User: The target is a HAMP domain-containing sensor histidine kinase from Clostridium, possibly just one domain of it.

Target sequence: MEDISHQLKTPLASIMMFNEIISDDKTADKDKNYFLKLSYEQLKRMEWLIINLLKLGRLESGAVEFNMKNTPLYVTINKSISSLVEKAKQKNVKIIKNVNENINLYHDSDWTSEAILNIVKNAIEHTASKGKIEIYAEETPLCISLYIKDNGEGIPKNIIGRIFDRFYKSENTVNPTSIGIGLSMSKAVIEEQMGSIYVESKVGEGTKFTITFLKKVI

Starting minibinder, 94 residues: NPEENRREAERLYGELREKFPEFVEDMERAFANADDTSPSALIGRQRIFRRGVAENLELFGRIEILVPGSDELRELVVAFAAVRDYYAERLAAQ

Predicted complex (target, then binder):
């Protein structure tokens, strides 16, 4: 609750300042229109934050009822990536999928696809032009593991433990949709389905996210 | 390198030997006042359960990659699943 208040104060303060400029009779119409546009952008950021914080709150409280089905994992992955193809193309980042279509996972495909989407979107934002993102999976007798590996800038060791925190945001991130709840959402979705997510990273080499689900062994 | 993998797996088994009992202790503590059905108590038990499952599953996954097909790990996974299902049922009943 207090974190929500803090994250809303900055865009609210900006809107209030822009409104003072807009309301001044001496402000030229061109400038009024410019500050109206900036106000709208801040309102959209607040709307996005509120919607996603409420969604995350429902996940963490256990109020979400997952539609668990045994579904091919590659179907869920394809759902995640389909909306990111243009973003990856625009940044000249290659997404390489190597997922056996015979791997089935007991999961909610829609919620899990959103979790994967947030991870891949983060990877695109932190991978340089001509970089790549590899998505692959392994099925062992005990586990199904999904890997999302990029060759981007990597994550410093001193902050790697914080990347799943609500509201964590890299200093270098200028993307409005990266208000720092995407990875925390992914973690909540995976863990509420009795899965695990963990990360390995090295600055200058890239990042690998590992998502693991336990198979029924009896 | 198989010897390095075995050494790292033994280190992770050491962590698992701490985390598995810790999960049980945390869940028993969370249910110490099972009559408390306040929203904060219900949410708290769910959070402890989710965290404990995720922590142990991470260790299982990492060990399985290092030494695939281990009978020792399979036995631990079976035991963990039984414990997990027991507490999942208690949570559903609250």
């Amino acid at each position: 609750m207090e974190d929500i208040s803090h994250q809303l104060k900055t865009p609210l303060a900006s809107i209030m300042m822009f409104n003072e400029i807009i309301s001044d009779d001496k402000t030229a119409d061109k400038d009024k229109n410019y500050f109206l546009k900036l106000s709208y952008e801040q309102l959209k950021r607040m709307e996005w934050l509120i919607i996603n914080l409420l969604k995350l709150g429902r996940l963490e409280s256990g109020a979400v009822e997952f539609n668990m089905k045994n579904t091919p994992l590659y179907v869920t992955i394809n759902k995640s990536i389909s909306s990111l193809v243009e973003k990856a193309k625009q940044k000249n980042v290659k997404i390489i999928k190597n997922v056996n279509e015979n791997i089935n996972l007991y999961h909610d495909s829609d919620w899990t696809s959103e979790a994967i989407l947030n991870i891949v979107k983060n990877a695109i934002e932190h991978t340089a032009s001509k970089g790549k993102i590899e998505i692959y999976a392994e099925e062992t007798p005990l586990c199904i593991s999904l890997y999302i590996k990029d060759n981007g800038e990597g994550i410093p060791k001193n902050i790697i433990g914080r990347i799943f925190d609500r509201f964590y945001k890299s200093e270098n991130t200028v993307n409005p949709t990266s208000i720092g709840i995407g990875l925390s959402m992914s973690k909540a979705v995976i863990e509420e389905q009795m899965g695990s997510i963990y990360v390995e990273s090295k600055v200058g080499e890239g990042t690998k996210f590992t998502i693991t689900f336990l198979k029924k062994v009896i | 390198n198989p010897e390095e993998n075995r050494r790292e797996a033994e280190r992770l088994y050491g962590e698992l030997r701490e985390k598995f009992p810790e999960f049980v202790e945390d869940m028993e503590r969370a249910f110490a006042n099972a009559d408390d059905t306040s929203p904060s108590a219900l949410i708290g038990r769910q959070r402890i359960f989710r965290r404990g499952v995720a922590e142990n599953l991470e260790l299982f996954g990492r060990i399985e990659i290092l030494v695939p097909g281990s009978d020792e790990l399979r036995e631990l996974v079976v035991a963990f699943a039984a414990v997990r299902d027991y507490y999942a049922e208690r949570l559903a009943a609250q």

Where do they meet?

Reply: Mainly along the binder's second helix, with help from its third. Binder F49, V53 and L57 cover a patch around target M194 and L214, while binder R50 forms salt bridges with target E191 and E192. Other contacts reach target Y198 and the loop carrying T140 and L142. All structures and outcomes here are computed predictions of the interface, not measurements.

User: Binder I65, in helix 2, grazes target Y147. What's the binding outcome of I65R?

Reply: A predicted reduction, with no reliable placement on the target. A long, charged side chain may fit poorly here.

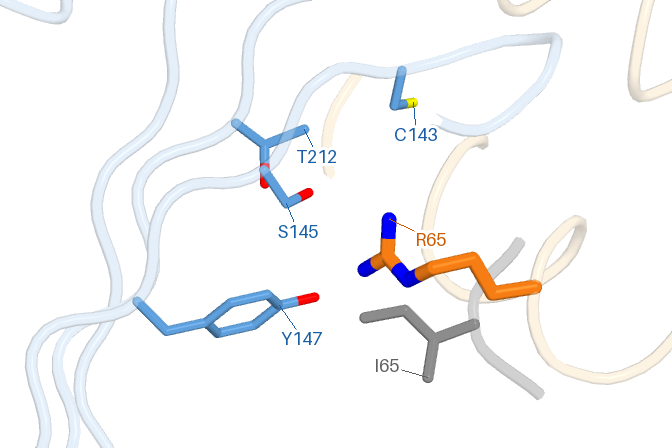
I65R is overlaid on the parent's pose, with the old side chain gray, the new one orange, and target C143, S145, Y147 and T212 blue. In every panel, a dashed line is a polar contact in that particular model; the description keeps to bonds found in a majority of the models.

User: Next door, binder E64 hydrogen-bonds to target T140 and rests against T140 and L142. Would E64D be a gain or a loss?

Reply: A predicted loss, and the binding position becomes uncertain. Aspartate keeps the charge but is one carbon shorter, so reach probably matters.

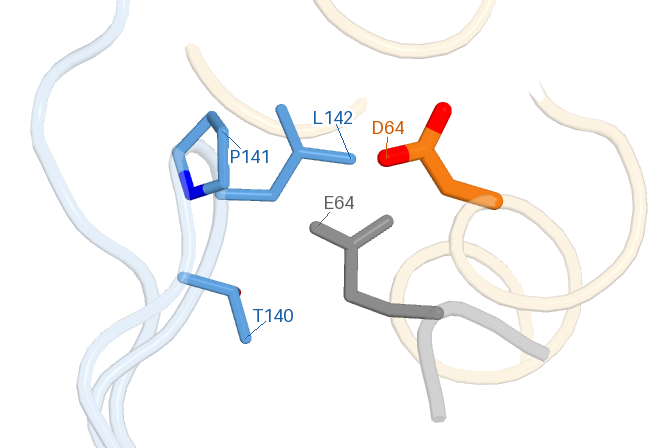
E64D is overlaid on the parent's pose beside target T140, P141 and L142.

User: If E64M were built, replacing that same hydrogen-bonding glutamate, would it beat the parent sequence?

Reply: Probably not; it is predicted to fall short, with no dependable pose. Methionine has the length but presumably misses the carboxylate's hydrogen bonding.

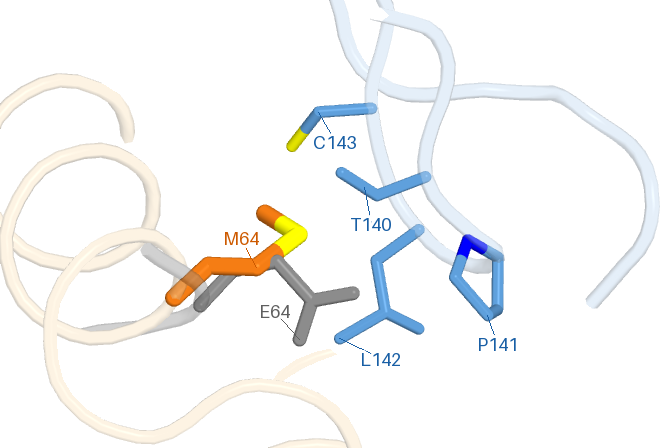
E64M is shown with target T140, P141, L142 and C143.

User: Binder G69, in the loop between helices 2 and 3, makes no lasting target contact. Does G69V weaken the interaction?

Reply: No, the predicted interaction tightens greatly, and this design becomes the parent sequence. V69 sits against target P141 and L142, likely supplying a nonpolar surface that glycine lacks. Elsewhere, binder Q46 gains a hydrogen bond to target E192 and binder F80 meets target L214, while binder R74 leaves target L142.

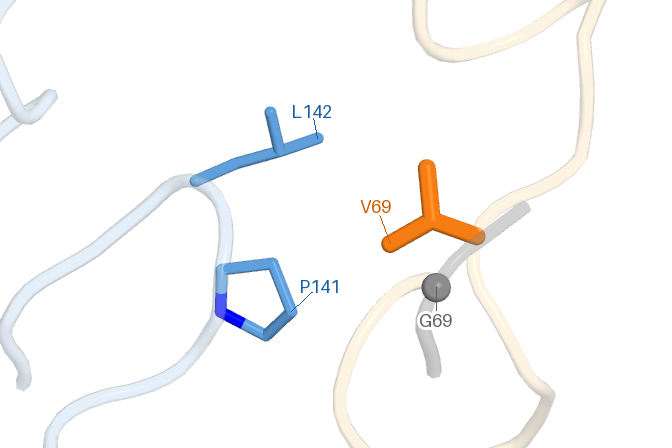
G69V is shown with target P141 and L142.

User: In this parent, binder I65 brushes target E138 and Y147. What's the outcome of I65R now?

Reply: A large reduction in predicted binding. R65 finds no consistent partner, not even the acidic target E138, and the binder sits differently. Isoleucine may help set its orientation.

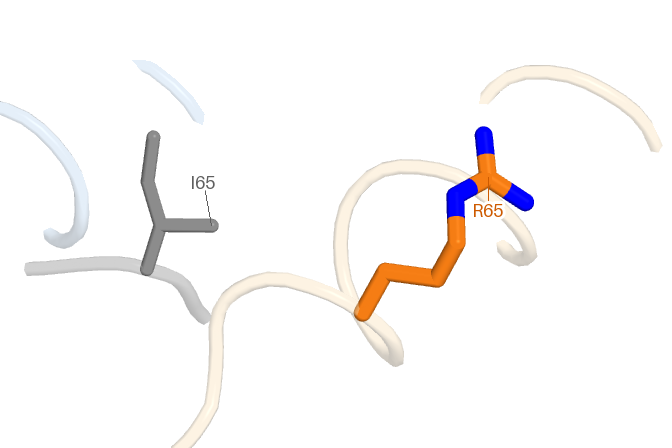
I65R is shown with the parent overlaid on the variant's pose and no target residue near enough to draw.

User: Binder E64 now also hydrogen-bonds to the backbone of target L142 and C143. Would E64D be a gain or a loss here?

Reply: A heavy predicted loss, with no convincing bound arrangement. The shorter side chain probably cannot span the gap to that target loop.

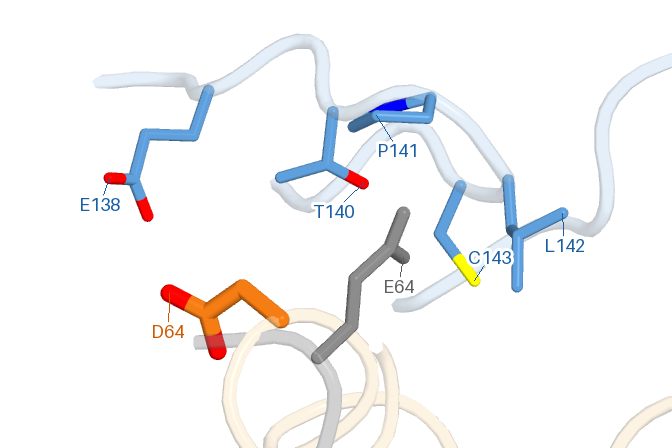
E64D is overlaid on the parent's pose near target E138 and T140 through C143.

User: Binder F49, in helix 2, lies against target M194. Would an F49S design beat the parent sequence?

Reply: Probably not; it is expected to fall far short, and its placement is unreliable. Small, polar serine likely leaves the methionine without its hydrophobic cover.

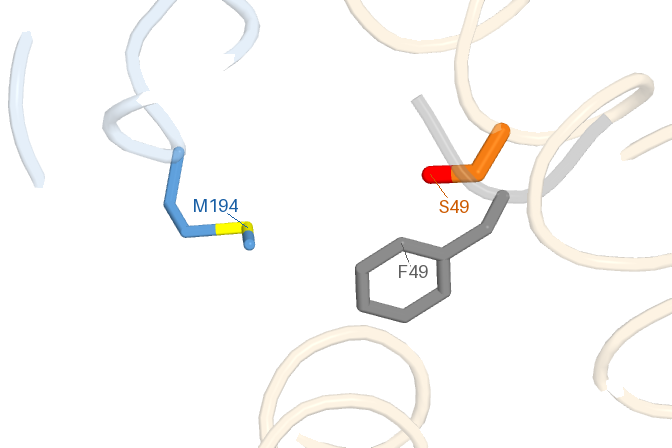
F49S is overlaid on the parent's pose beside target M194.

User: Back at binder I65, with its light touch on target E138 and Y147, does I65T weaken the interaction?

Reply: Yes, the modelled interaction weakens sharply. T65 holds no regular target contact, and the pose shifts. Threonine keeps isoleucine's branching but, like arginine, adds polarity, so nonpolar character may matter. The faint original contacts don't explain so large an effect.

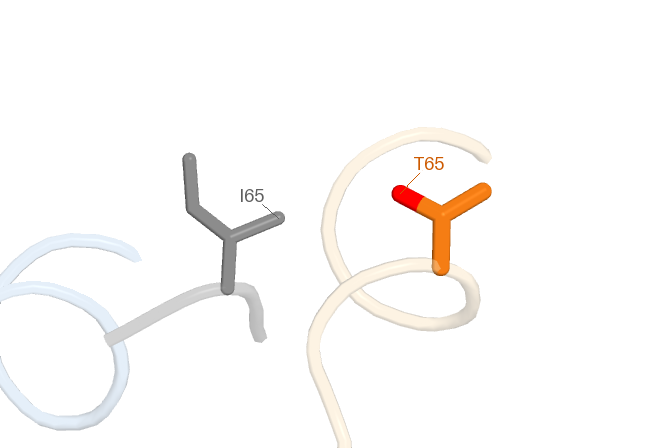
I65T is shown with the parent overlaid on the variant's pose and no target residue within drawing range.

User: Binder R62, in helix 2, leans on target Y198. What's the binding outcome of R62D?

Reply: A steep predicted reduction, leaving no trustworthy pose. Arginine can lie along an aromatic ring, a role that short, negative aspartate probably cannot fill.

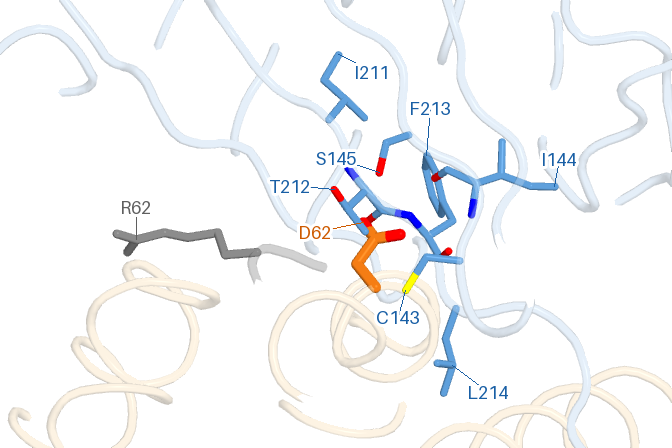
R62D is overlaid on the parent's pose with target C143 through S145 and I211 through L214.

User: Given binder E64's hydrogen bonds to the target's T140 loop, would E64M be a gain or a loss with V69 present?

Reply: A predicted loss. M64 nestles against target T140, L142 and C143, but the hydrogen bonds disappear and binder L73 loses touch with target L142. Packing seems to compensate only in part.

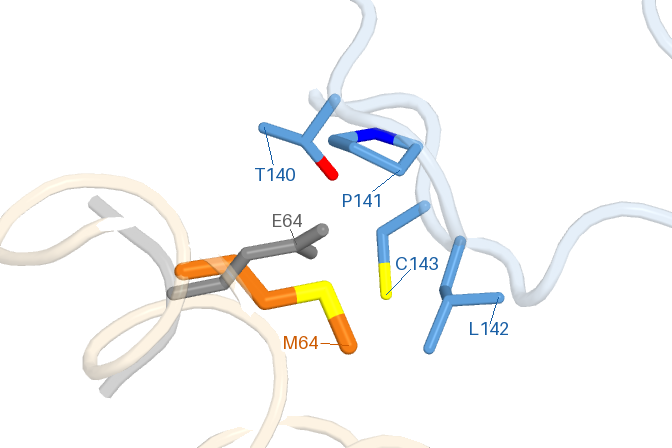
E64M is shown beside target T140, P141, L142 and C143.

User: Binder R84, in helix 3, only skims target L214. If R84K were built, would it bind better than the parent sequence?

Reply: Probably not; it is predicted to trail far behind, without a settled pose. Lysine keeps the charge, so arginine's reach or guanidinium group may matter, but that slight contact doesn't account for the result.

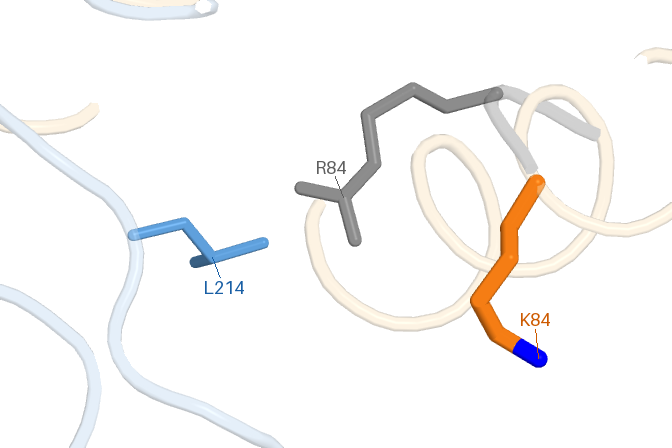
R84K is overlaid on the parent's pose beside target L214.

User: Does E64Y, replacing the glutamate bonded to target T140, L142 and C143, weaken the interaction?

Reply: Yes, severely, according to the prediction, and no clear binding position emerges. The rigid ring is probably too bulky and cannot reproduce the carboxylate's bonding geometry.

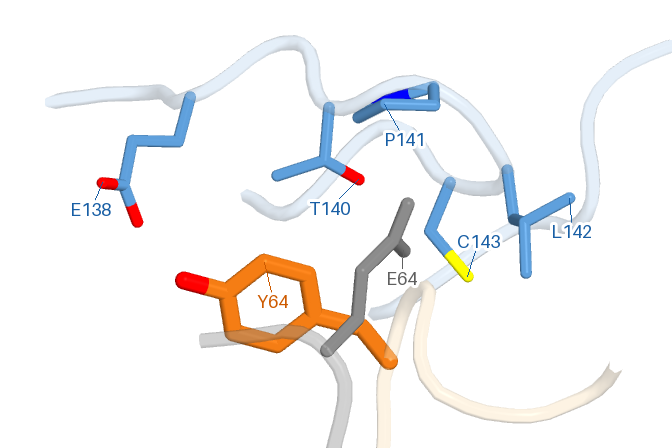
E64Y is overlaid on the parent's pose near target E138 and T140 through C143.

User: Binder R50, in helix 2, contacts target E191 and E192, with a salt bridge to E192 in this parent. What does R50Y do to binding?

Reply: It brings a large predicted reduction, and the pose is left in doubt. Neutral tyrosine cannot form the salt bridge, which likely matters beside two glutamates.

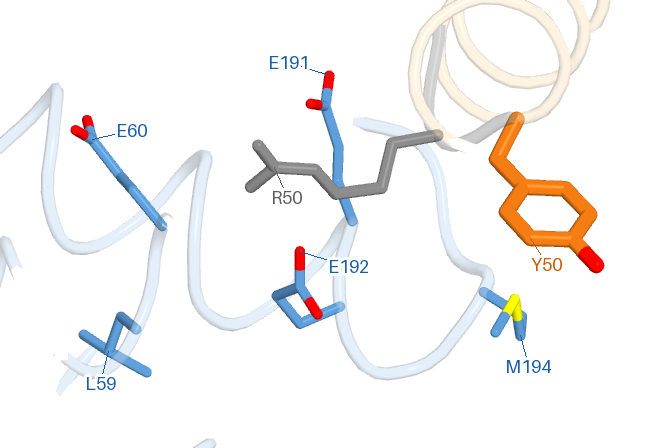
R50Y is overlaid on the parent's pose with target L59, E60, E191, E192 and M194.

User: Would E64A, at the position bonded to the target's T140 loop, be a gain or a loss?

Reply: A major predicted loss, with no reliable docking. Alanine presumably gives up both the hydrogen bonds and the packing that methionine retains.

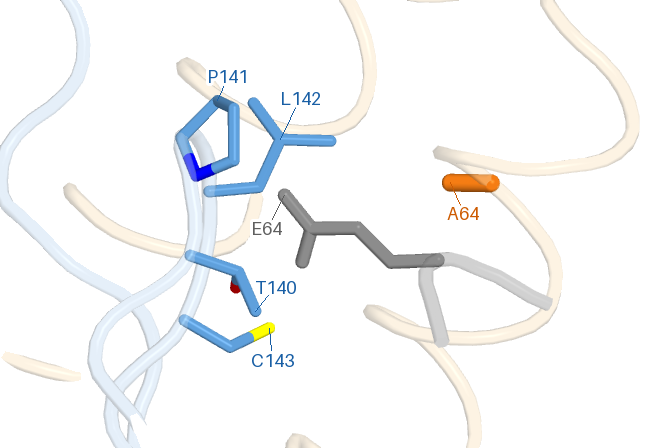
E64A is overlaid on the parent's pose beside target T140 through C143.

User: Binder E58, in helix 2, rests on target Y198. Would an E58I design outdo the parent sequence?

Reply: Probably not; its computed binding is far poorer and its placement uncertain. Isoleucine branches close to the backbone and may not lie along the ring as flexible glutamate can.

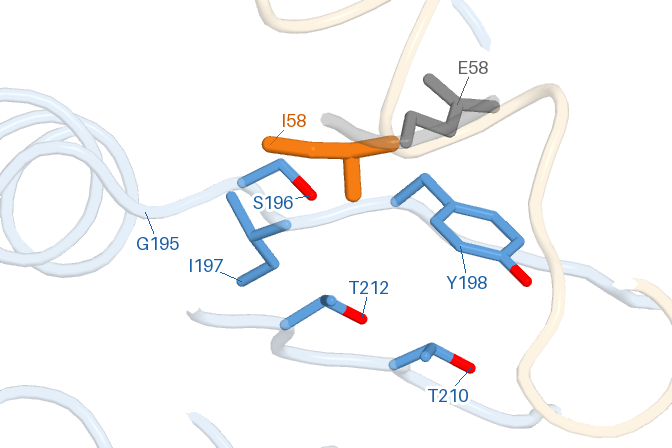
E58I is overlaid on the parent's pose with target G195 through Y198, T210 and T212.

User: Binder F60, also in helix 2, has no persistent target contact. Does F60I weaken the interaction?

Reply: No, the predicted interaction tightens, and the change is carried forward. I60 lightly touches target L142 and C143, and binder I43 picks up a contact with target S61. The smaller side chain may let the helix settle better, though such light contacts leave the reason unclear.

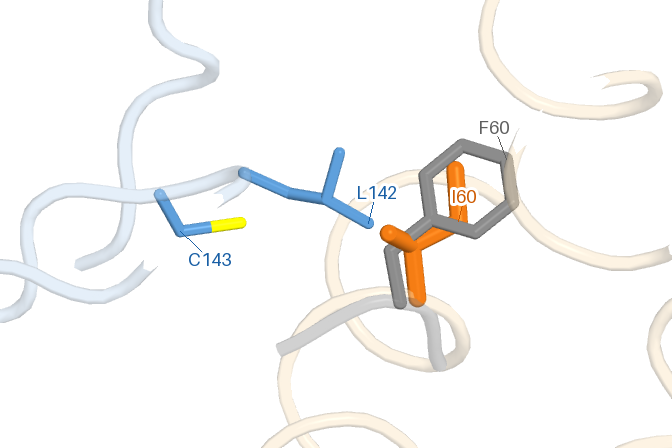
F60I is shown with target L142 and C143.

User: Which design ranks best overall?

Reply: F60I+G69V, which has a confidently modelled interface and is predicted to bind far better than the start.

Its sequence: NPEENRREAERLYGELREKFPEFVEDMERAFANADDTSPSALIGRQRIFRRGVAENLELIGRIEILVPVSDELRELVVAFAAVRDYYAERLAAQ

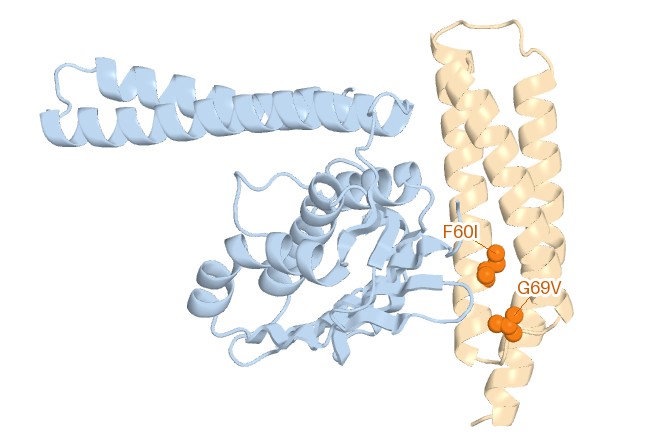
The whole complex shows the target in pale blue and the binder in pale orange, with binder I60 and V69 as orange spheres.

User: What does this target want from a binder?

Reply: The predictions favor a hydrophobic center flanked by long polar side chains. Binder F49 and V53 cover target M194, while binder L57, V77 and F80 meet target L214; of these, only position 49 is varied, and serine does poorly there. Around target L142, the favored binder residues are aliphatic: valine at 69 and isoleucine at 60, alongside L73.

Among the polar contacts, the predictions favor binder R50 facing target E191 and E192, binder E58 and R62 against target Y198, and binder E64 hydrogen-bonding to the target's T140 loop. They disfavor shortening E64 or making it nonpolar or aromatic, as well as tyrosine at 50, isoleucine at 58 and aspartate at 62. They also favor keeping binder I65 and R84, so a faint contact does not mean a position is free to change.